# Nanobody design against a bacterial toxin

Target, a bacterial toxin: MSSPEAPRRIALSPRAKQDFIDILRYTGETWGQEQLHAYRNKLDGALQRIARNPSIGNRAPELPETHRLYFAGSHVIVYRAQDSSIALVRILHQRMSLTRHL

Starting nanobody, numbered sequentially rather than by an antibody scheme: EVQLVESGGGVVQPGGSLRLSCAASGFTFNKYIMYWYRQAAGIERELIASIDSDGFTLYVDSVKGRFTISRDNSENTMYLQMNSLRAEDTGLYYCAAGGPVGSPSLDYWGQGTLVTVSS

Backbone model:
Amino acid sequence: MSSPEAPRRIALSPRAKQDFIDILRYTGETWGQEQLHAYRNKLDGALQRIARNPSIGNRAPELPETHRLYFAGSHVIVYRAQDSSIALVRILHQRMSLTRHL
Amino acid sequence: EVQLVESGGGVVQPGGSLRLSCAASGFTFNKYIMYWYRQAAGIERELIASIDSDGFTLYVDSVKGRFTISRDNSENTMYLQMNSLRAEDTGLYYCAAGGPVGSPSLDYWGQGTLVTVSS
């Protein structure tokens, strides 16, 4: 009996985890807890879309060909698709230099 | 040359409404996070609302539920609909463009439009 293929797992690097924490802390301090939860849900939704379709993000000339960028409003998610997973490299503000922050 | 030009300010009674506009030119508007700030006399300029490039909005508690930020990327314009205005909303309203992580990343500012809420 074949099983349905599971969606790809997202693995956050230690730096991507810290990025996520920093973003949520800033959001909570600036906009309050209710809107922190709303923004977290927005970012979680972006991660789910990447997991369902890893080719949804764009490539960038300043990054290796394995890397993709997915723009989630104020932030860009930098990730790599692997055979069975998605490696989350960074979550950066969309105006930050990719080469300086990777 | 980058320009942000606010308009729509005026005098209004408490409980009234105003709609502010911020017309942008000289940069790729649809890729910027847009902000409204205000400054009352004797008070530091304060952030009140933001809208990101895909339309997600955030508000500080003092305006949440009364103000609505929006943008029209085809017209390079941001708006602030202000309802249920109070005396404490009086001040100079600025639009700004940049990122949320840093005040240093706020690249552009308008000159402001005055809102006066008085009986």

All structures and binding effects described here are computed, and none is measured.

## Round 1: I33->A + D54->E + V101->G

By the model's reckoning, the I33->A + D54->E + V101->G variant is a much stronger binder than its parent, the starting nanobody. The pose shifts. In CDR1, I33 lies against target S74 and H93, whereas A33 makes a backbone hydrogen bond to target Q94, a bond that binder K31 loses. In CDR2, E54 keeps the salt bridge to target K42 but drops the hydrogen bond to the target G73 backbone. In CDR3, V101 grazes target H93 and M96, and G101 grazes M96, S97 and L98.

Smaller side chains may let the loops settle closer, though no replacement can be credited alone. The variant becomes the parent.

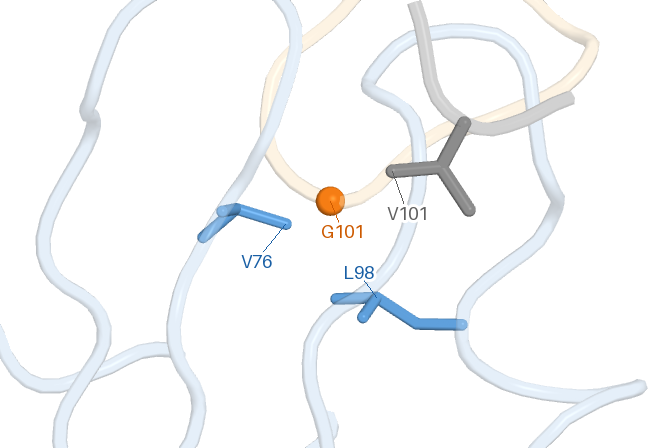
V101->G near target V76 and L98, with the old binder laid onto the new pose (old side chain gray, new orange, target residues blue). These views use one predicted model apiece and draw its polar contacts as dashes; the text follows the consensus of the predictions, so the two can differ.

## Round 2: Y59->P + G99->S + G101->W

Relative to the parent, Y59->P + G99->S + G101->W is predicted to strongly disfavor complex formation. In the parent, the Y59 backbone hydrogen-bonds to target Q35, and G99 pairs backbone to backbone with target Q94. The variant cannot be placed reliably, so its contacts are unknown. Proline restricts the main chain, and losing both glycines may hinder the fit of CDR3. The parent stays.

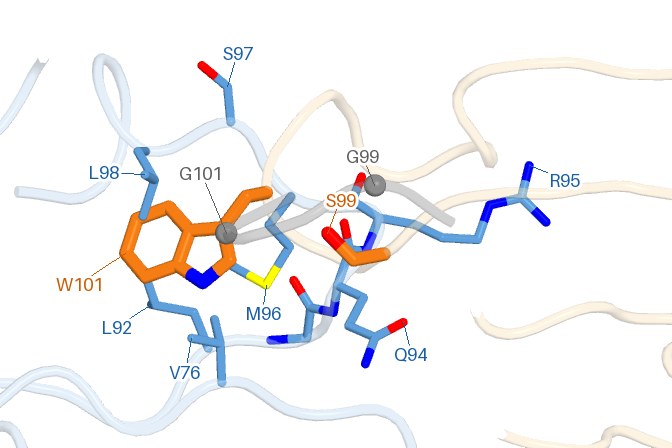
G101->W and G99->S laid onto the earlier pose, near target V76 and L92 through L98.

## Round 3: K31->R

If K31->R is made, binding is expected to be poorer. Neither lysine nor arginine at this CDR1 position holds a lasting contact with the target here, and both are positively charged, so the contacts do not explain the loss. The parent keeps K31.

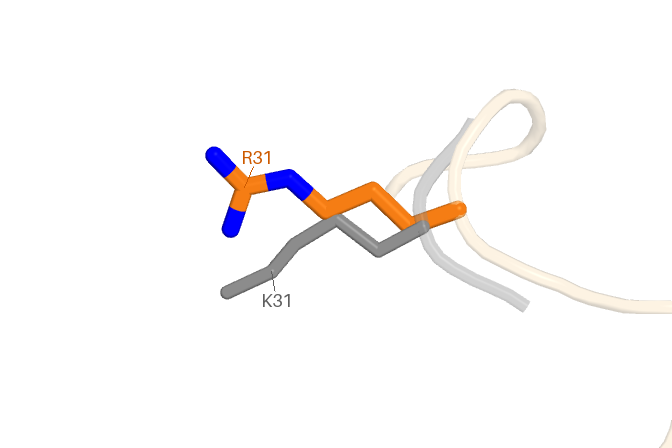
K31->R, with no target residue near enough to be drawn.

## Round 4: Y59->L + G98->P + D107->R

Y59->L + G98->P + D107->R in the binder greatly weakens predicted binding. L59 preserves the backbone hydrogen bond to target Q35. Where G98 only brushes target Q94 and R95, P98 rests against Q94 and makes a backbone hydrogen bond to R95. Binder position 107 has no stable contact either way.

These contacts do not account for the drop. Proline may strain CDR3, or the charge reversal may be unfavorable near target R95. The variant is dropped.

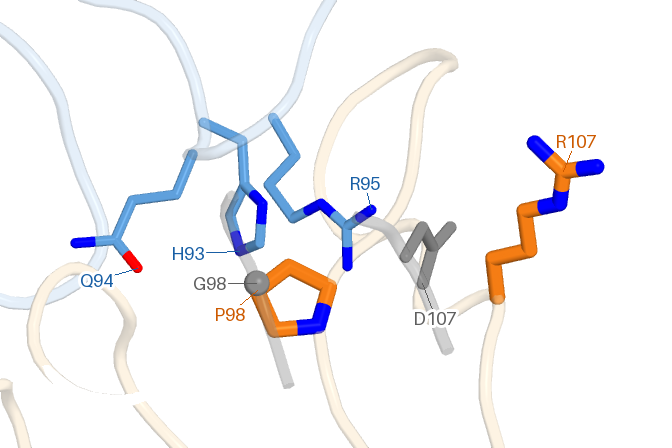
G98->P and D107->R, with target H93, Q94 and R95.

## Round 5: L58->P + G98->A + G101->A

The L58->P + G98->A + G101->A variant versus the parent: the variant is predicted to bind far more weakly, and its position on the target is uncertain. The parent's L58 nestles among target W31, Q35 and Y39, while its G98 and G101 touch the target only lightly. Proline could disrupt that largely hydrophobic CDR2 contact, but the alanines may contribute too. Nothing is carried forward.

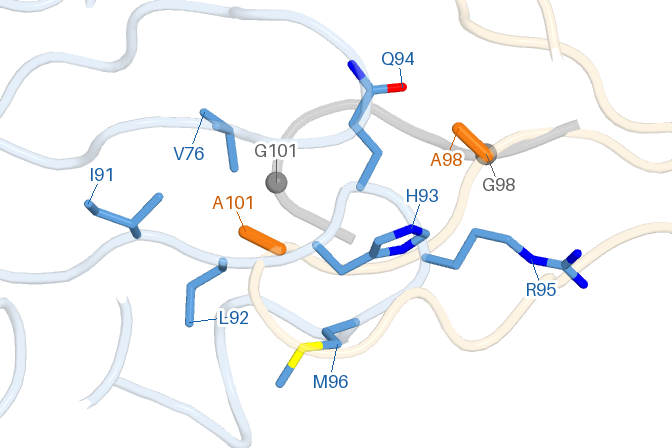
G101->A and G98->A laid onto the earlier pose, near target V76 and I91 through M96.

## Round 6: Y32->S + E54->W + A96->W

Against the target, the Y32->S + E54->W + A96->W form is computed to perform far worse than the parent. No dependable pose emerges. In the parent, Y32 and A96 merely skim target Q94 and R95, respectively, and E54 pairs with target K42. Tryptophan cannot form that salt bridge, a plausible cost alongside the added bulk. The parent stands.

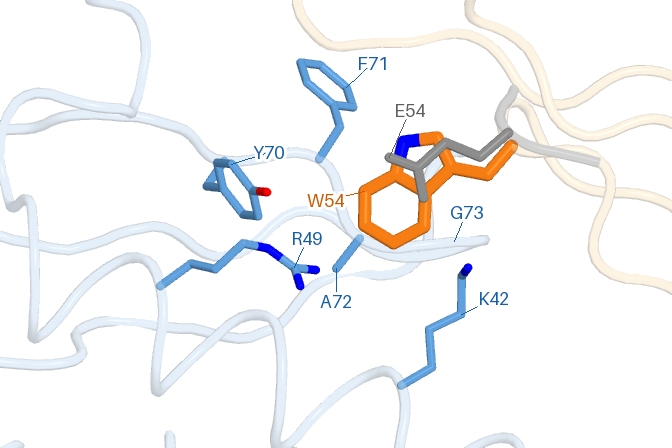
E54->W, with target K42, R49 and Y70 through G73.

## Round 7: E54->R + L58->N + Y59->F

The model makes the E54->R + L58->N + Y59->F variant a much weaker binder than the parent and cannot settle its placement. R54 puts a positive charge where glutamate pairs with target K42, and N58 puts a polar amide where leucine meets target W31, Q35 and Y39. Either could hurt, whereas F59 could in principle keep the backbone bond to target Q35. The variant is set aside.

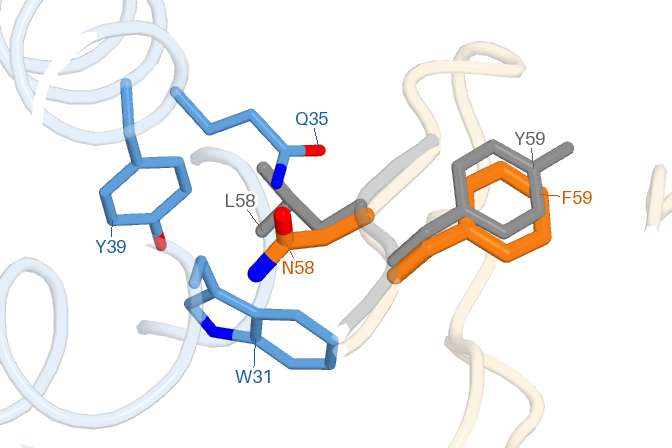
L58->N and Y59->F laid onto the earlier pose, beside target W31, Q35 and Y39.

## Round 8: P100->S

Relative to the parent, P100->S seems to disfavor the modelled complex. Binder P100 sits against the ring of target F71, while S100 finds no persistent partner. Proline's nonpolar ring suits an aromatic face, and losing the F71 contact probably explains the result in this parent, which is retained.

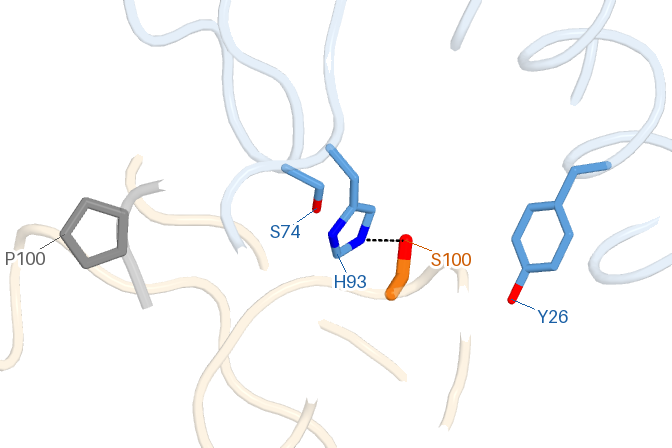
P100->S, with the old binder laid onto the new pose and target Y26, S74 and H93 drawn.

## Round 9: Y35->R + Y59->N + G98->S

With Y35->R + Y59->N + G98->S, predicted binding is much poorer, and the complex has no trustworthy geometry. The parent's Y35 lies against target H93 and R95, so arginine would replace an aromatic surface with a charge likely to repel R95. That effect cannot be separated from changing binder Y59, whose backbone bonds to target Q35, or binder G98, which skirts target Q94 and R95. The parent stays.

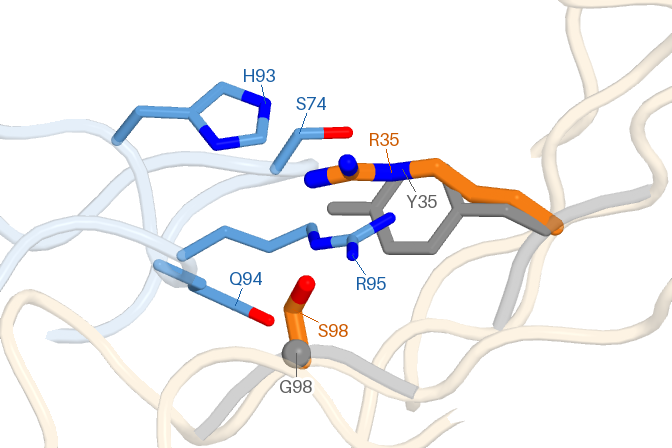
Y35->R and G98->S laid onto the earlier pose, with target S74, H93, Q94 and R95.

## Round 10: D52->A + Y59->F + S103->T

D52->A + Y59->F + S103->T in the binder sharply weakens computed binding and leaves the pose unresolved. The parent's D52 forms a salt bridge with target K42 and rests on target G73. Its Y59 bonds through the backbone, and its S103 has no regular partner. Removing the carboxylate looks the likeliest cause, although it is not isolated from the two conservative replacements. None is kept.

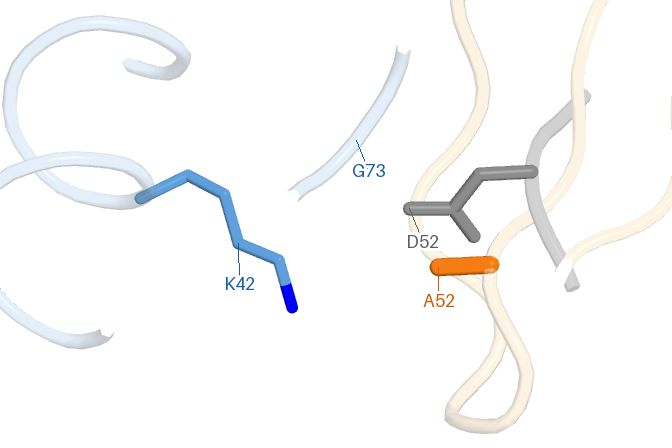
D52->A, with target K42 and G73.

## Round 11: K31->R + P100->S + P104->R

Comparing K31->R + P100->S + P104->R with the parent, the variant is predicted to bind tighter. R31 reaches target F71, where K31 has no lasting contact, and S100 maintains the F71 contact made by proline. Neither P104 nor R104 engages the target steadily, but binder G102 gains a backbone hydrogen bond to target E62.

K31->R and P100->S each lose alone, so their effects depend on context. Removing P104 may let CDR3 rearrange, or the other two may cooperate. All three pass into the new parent.

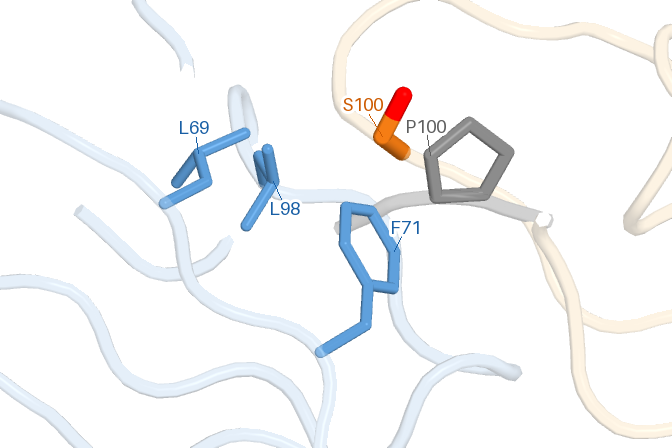
P100->S, with target L69, F71 and L98.

## Round 12: F56->W + A96->I + G101->Y

The F56->W + A96->I + G101->Y form performs worse than the parent in the prediction. Binder F56 contacts target A38, Y39 and K42, and W56 loses Y39. I96 presses on target R95, which alanine hardly reaches. Y101 trades glycine's backbone hydrogen bond to target E62 for contact with target L69, F71, V76, Q94 and L98. Binder A97 also loses its backbone bond to target R95.

The added packing apparently fails to repay what is lost. The parent is unchanged.

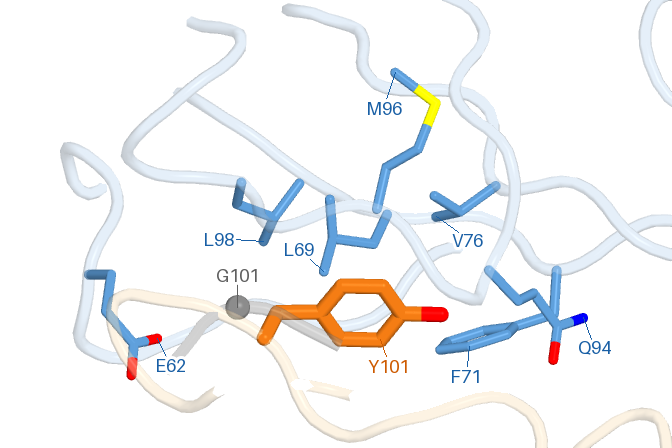
G101->Y among target E62, L69, F71, V76, Q94, M96 and L98.

## Round 13: D52->T + Y59->V + G99->E

By the model's estimate, D52->T + Y59->V + G99->E gives a far weaker binder, with no reliable placement. Threonine lacks the charge for D52's salt bridge to target K42 and may also lose its hydrogen bond to the target G73 backbone. The other replacements could disturb the backbone bonds from binder Y59 and G99 to target Q35 and Q94, respectively. The variant is dropped.

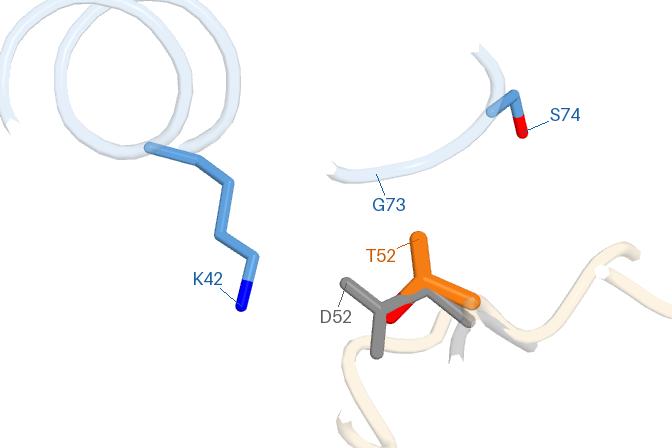
D52->T laid onto the earlier pose, near target K42, G73 and S74.

## Round 14: A33->T + Y35->Q + A97->R

Compared with the parent, A33->T + Y35->Q + A97->R is expected to disfavor complex formation heavily. T33 keeps the backbone bond to target Q94. Glutamine at binder position 35 loses tyrosine's contacts with target S74, H93 and R95, and R97 loses alanine's backbone bond to R95, although binder S105 gains one.

Binder R31 and Y32 also leave target F71, and binder G99 no longer bonds to target Q94. Such scattered losses suggest that CDR1 and CDR3 both seat differently. The parent stands.

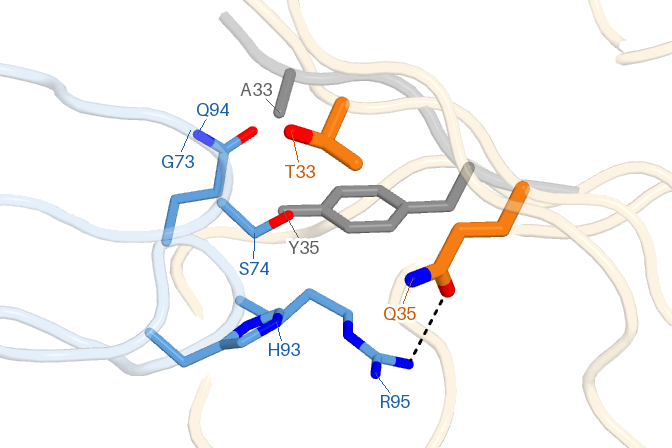
A33->T and Y35->Q, with target G73, S74, H93, Q94 and R95.

## Round 15: F56->Y

If F56->Y is made, binding is predicted to be much poorer. Binder F56 fits against target A38, Y39 and K42, and adding just a hydroxyl leaves the model without a credible pose. Size alone seems an unlikely explanation, since the variant carrying W56 in round 12 still docks. The site may instead reject a polar group at the ring's tip. F56 is retained.

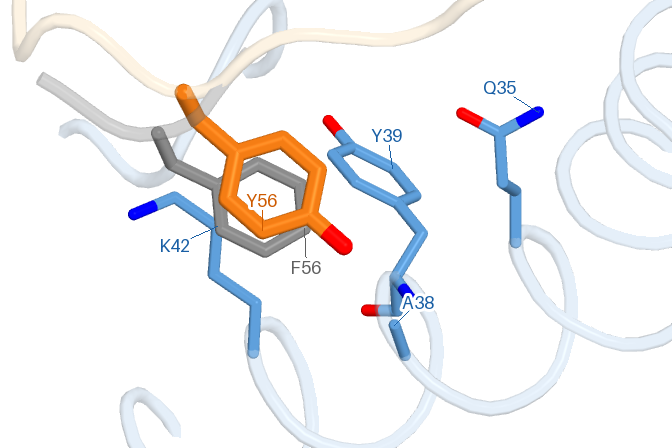
F56->Y, with target Q35, A38, Y39 and K42.

## Round 16: L106->Y

L106->Y in the binder strengthens predicted binding. Like leucine, Y106 makes a backbone hydrogen bond to target R95 and lies along target R95 and S97, but it also reaches target M96. Elsewhere, binder Y35 gains a hydrogen bond to target S74. The broad ring probably covers this target loop more fully. The variant becomes the parent.

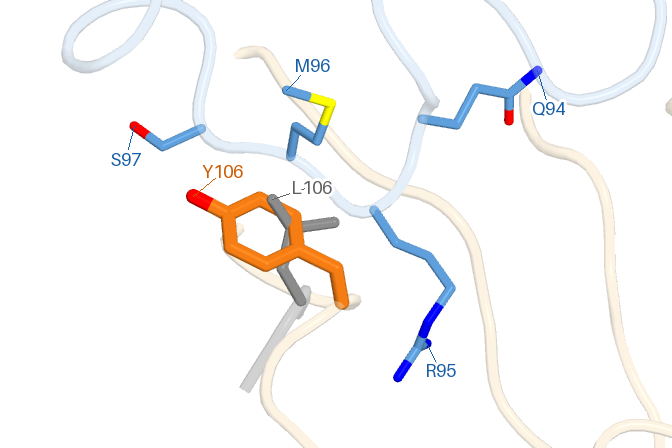
L106->Y, with target Q94, R95, M96 and S97.

## Round 17: E54->T + F56->V + L58->T

The E54->T + F56->V + L58->T variant versus the parent: modelled binding is far weaker, and no clear pose is found. T54 cannot form the salt bridge to target K42. V56 and T58 offer less nonpolar surface to target W31, Q35, A38, Y39 and K42, which F56 and L58 cover between them. Any of these losses could loosen CDR2. The parent stays.

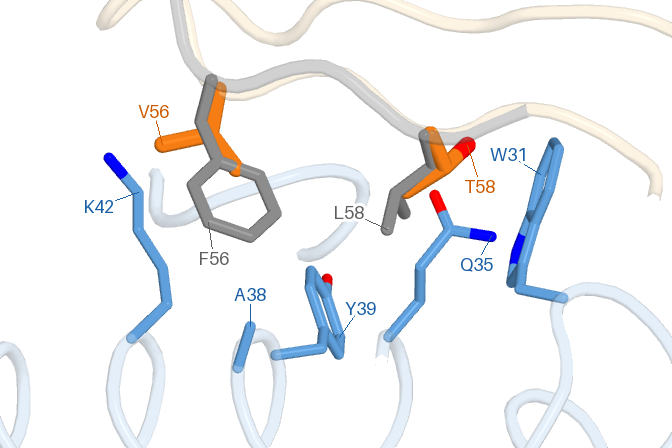
L58->T and F56->V laid onto the earlier pose, with target W31, Q35, A38, Y39 and K42.

## The resulting design

The best design is the round 16 variant, carrying K31->R + I33->A + D54->E + P100->S + V101->G + P104->R + L106->Y. It is predicted to bind far better than the start, and its interface is modelled with confidence.

Final sequence: EVQLVESGGGVVQPGGSLRLSCAASGFTFNRYAMYWYRQAAGIERELIASIDSEGFTLYVDSVKGRFTISRDNSENTMYLQMNSLRAEDTGLYYCAAGGSGGSRSYDYWGQGTLVTVSS

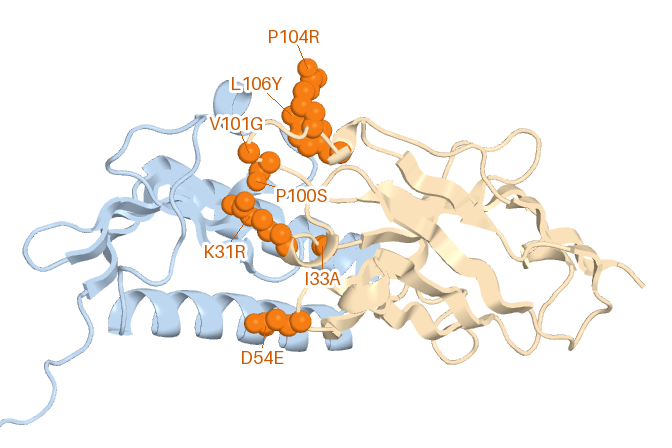
The whole final complex, with the target pale blue, the binder pale orange and side chains that differ from the start as orange spheres.

## What this target wants from a binder

Along the target's helical face, the predictions favor nonpolar side chains bordered by complementary charges. Binder F56 and L58 cover the patch around target Y39, and binder L47, S50 and V60 meet target W31. Acidic binder residues 52 and 54 pair with target K42, and binder K64 with target E34. The case for phenylalanine at 56 is the most direct, since it rests on a single replacement.

At target H93 through S97, they favor aromatic binder residues at 35 and 106, together with small ones, A33, A97 and G99, whose backbones bond to target Q94 and R95. Y106 is the only gain traced to one replacement. Binder R31, Y32 and S100 meet target F71, and binder G101 bonds to target E62, but R31 and S100 appear in an improved design only together and with R104.

The predictions argue against tyrosine at binder position 56. Less certainly, because the replacements come in groups, they also disfavor removing the acids at 52 and 54, putting proline or polar residues at 58, replacing Y35 or Y59, and enlarging A96, G98, G99 or G101. Extra packing looks most promising where it leaves the existing backbone hydrogen bonds intact.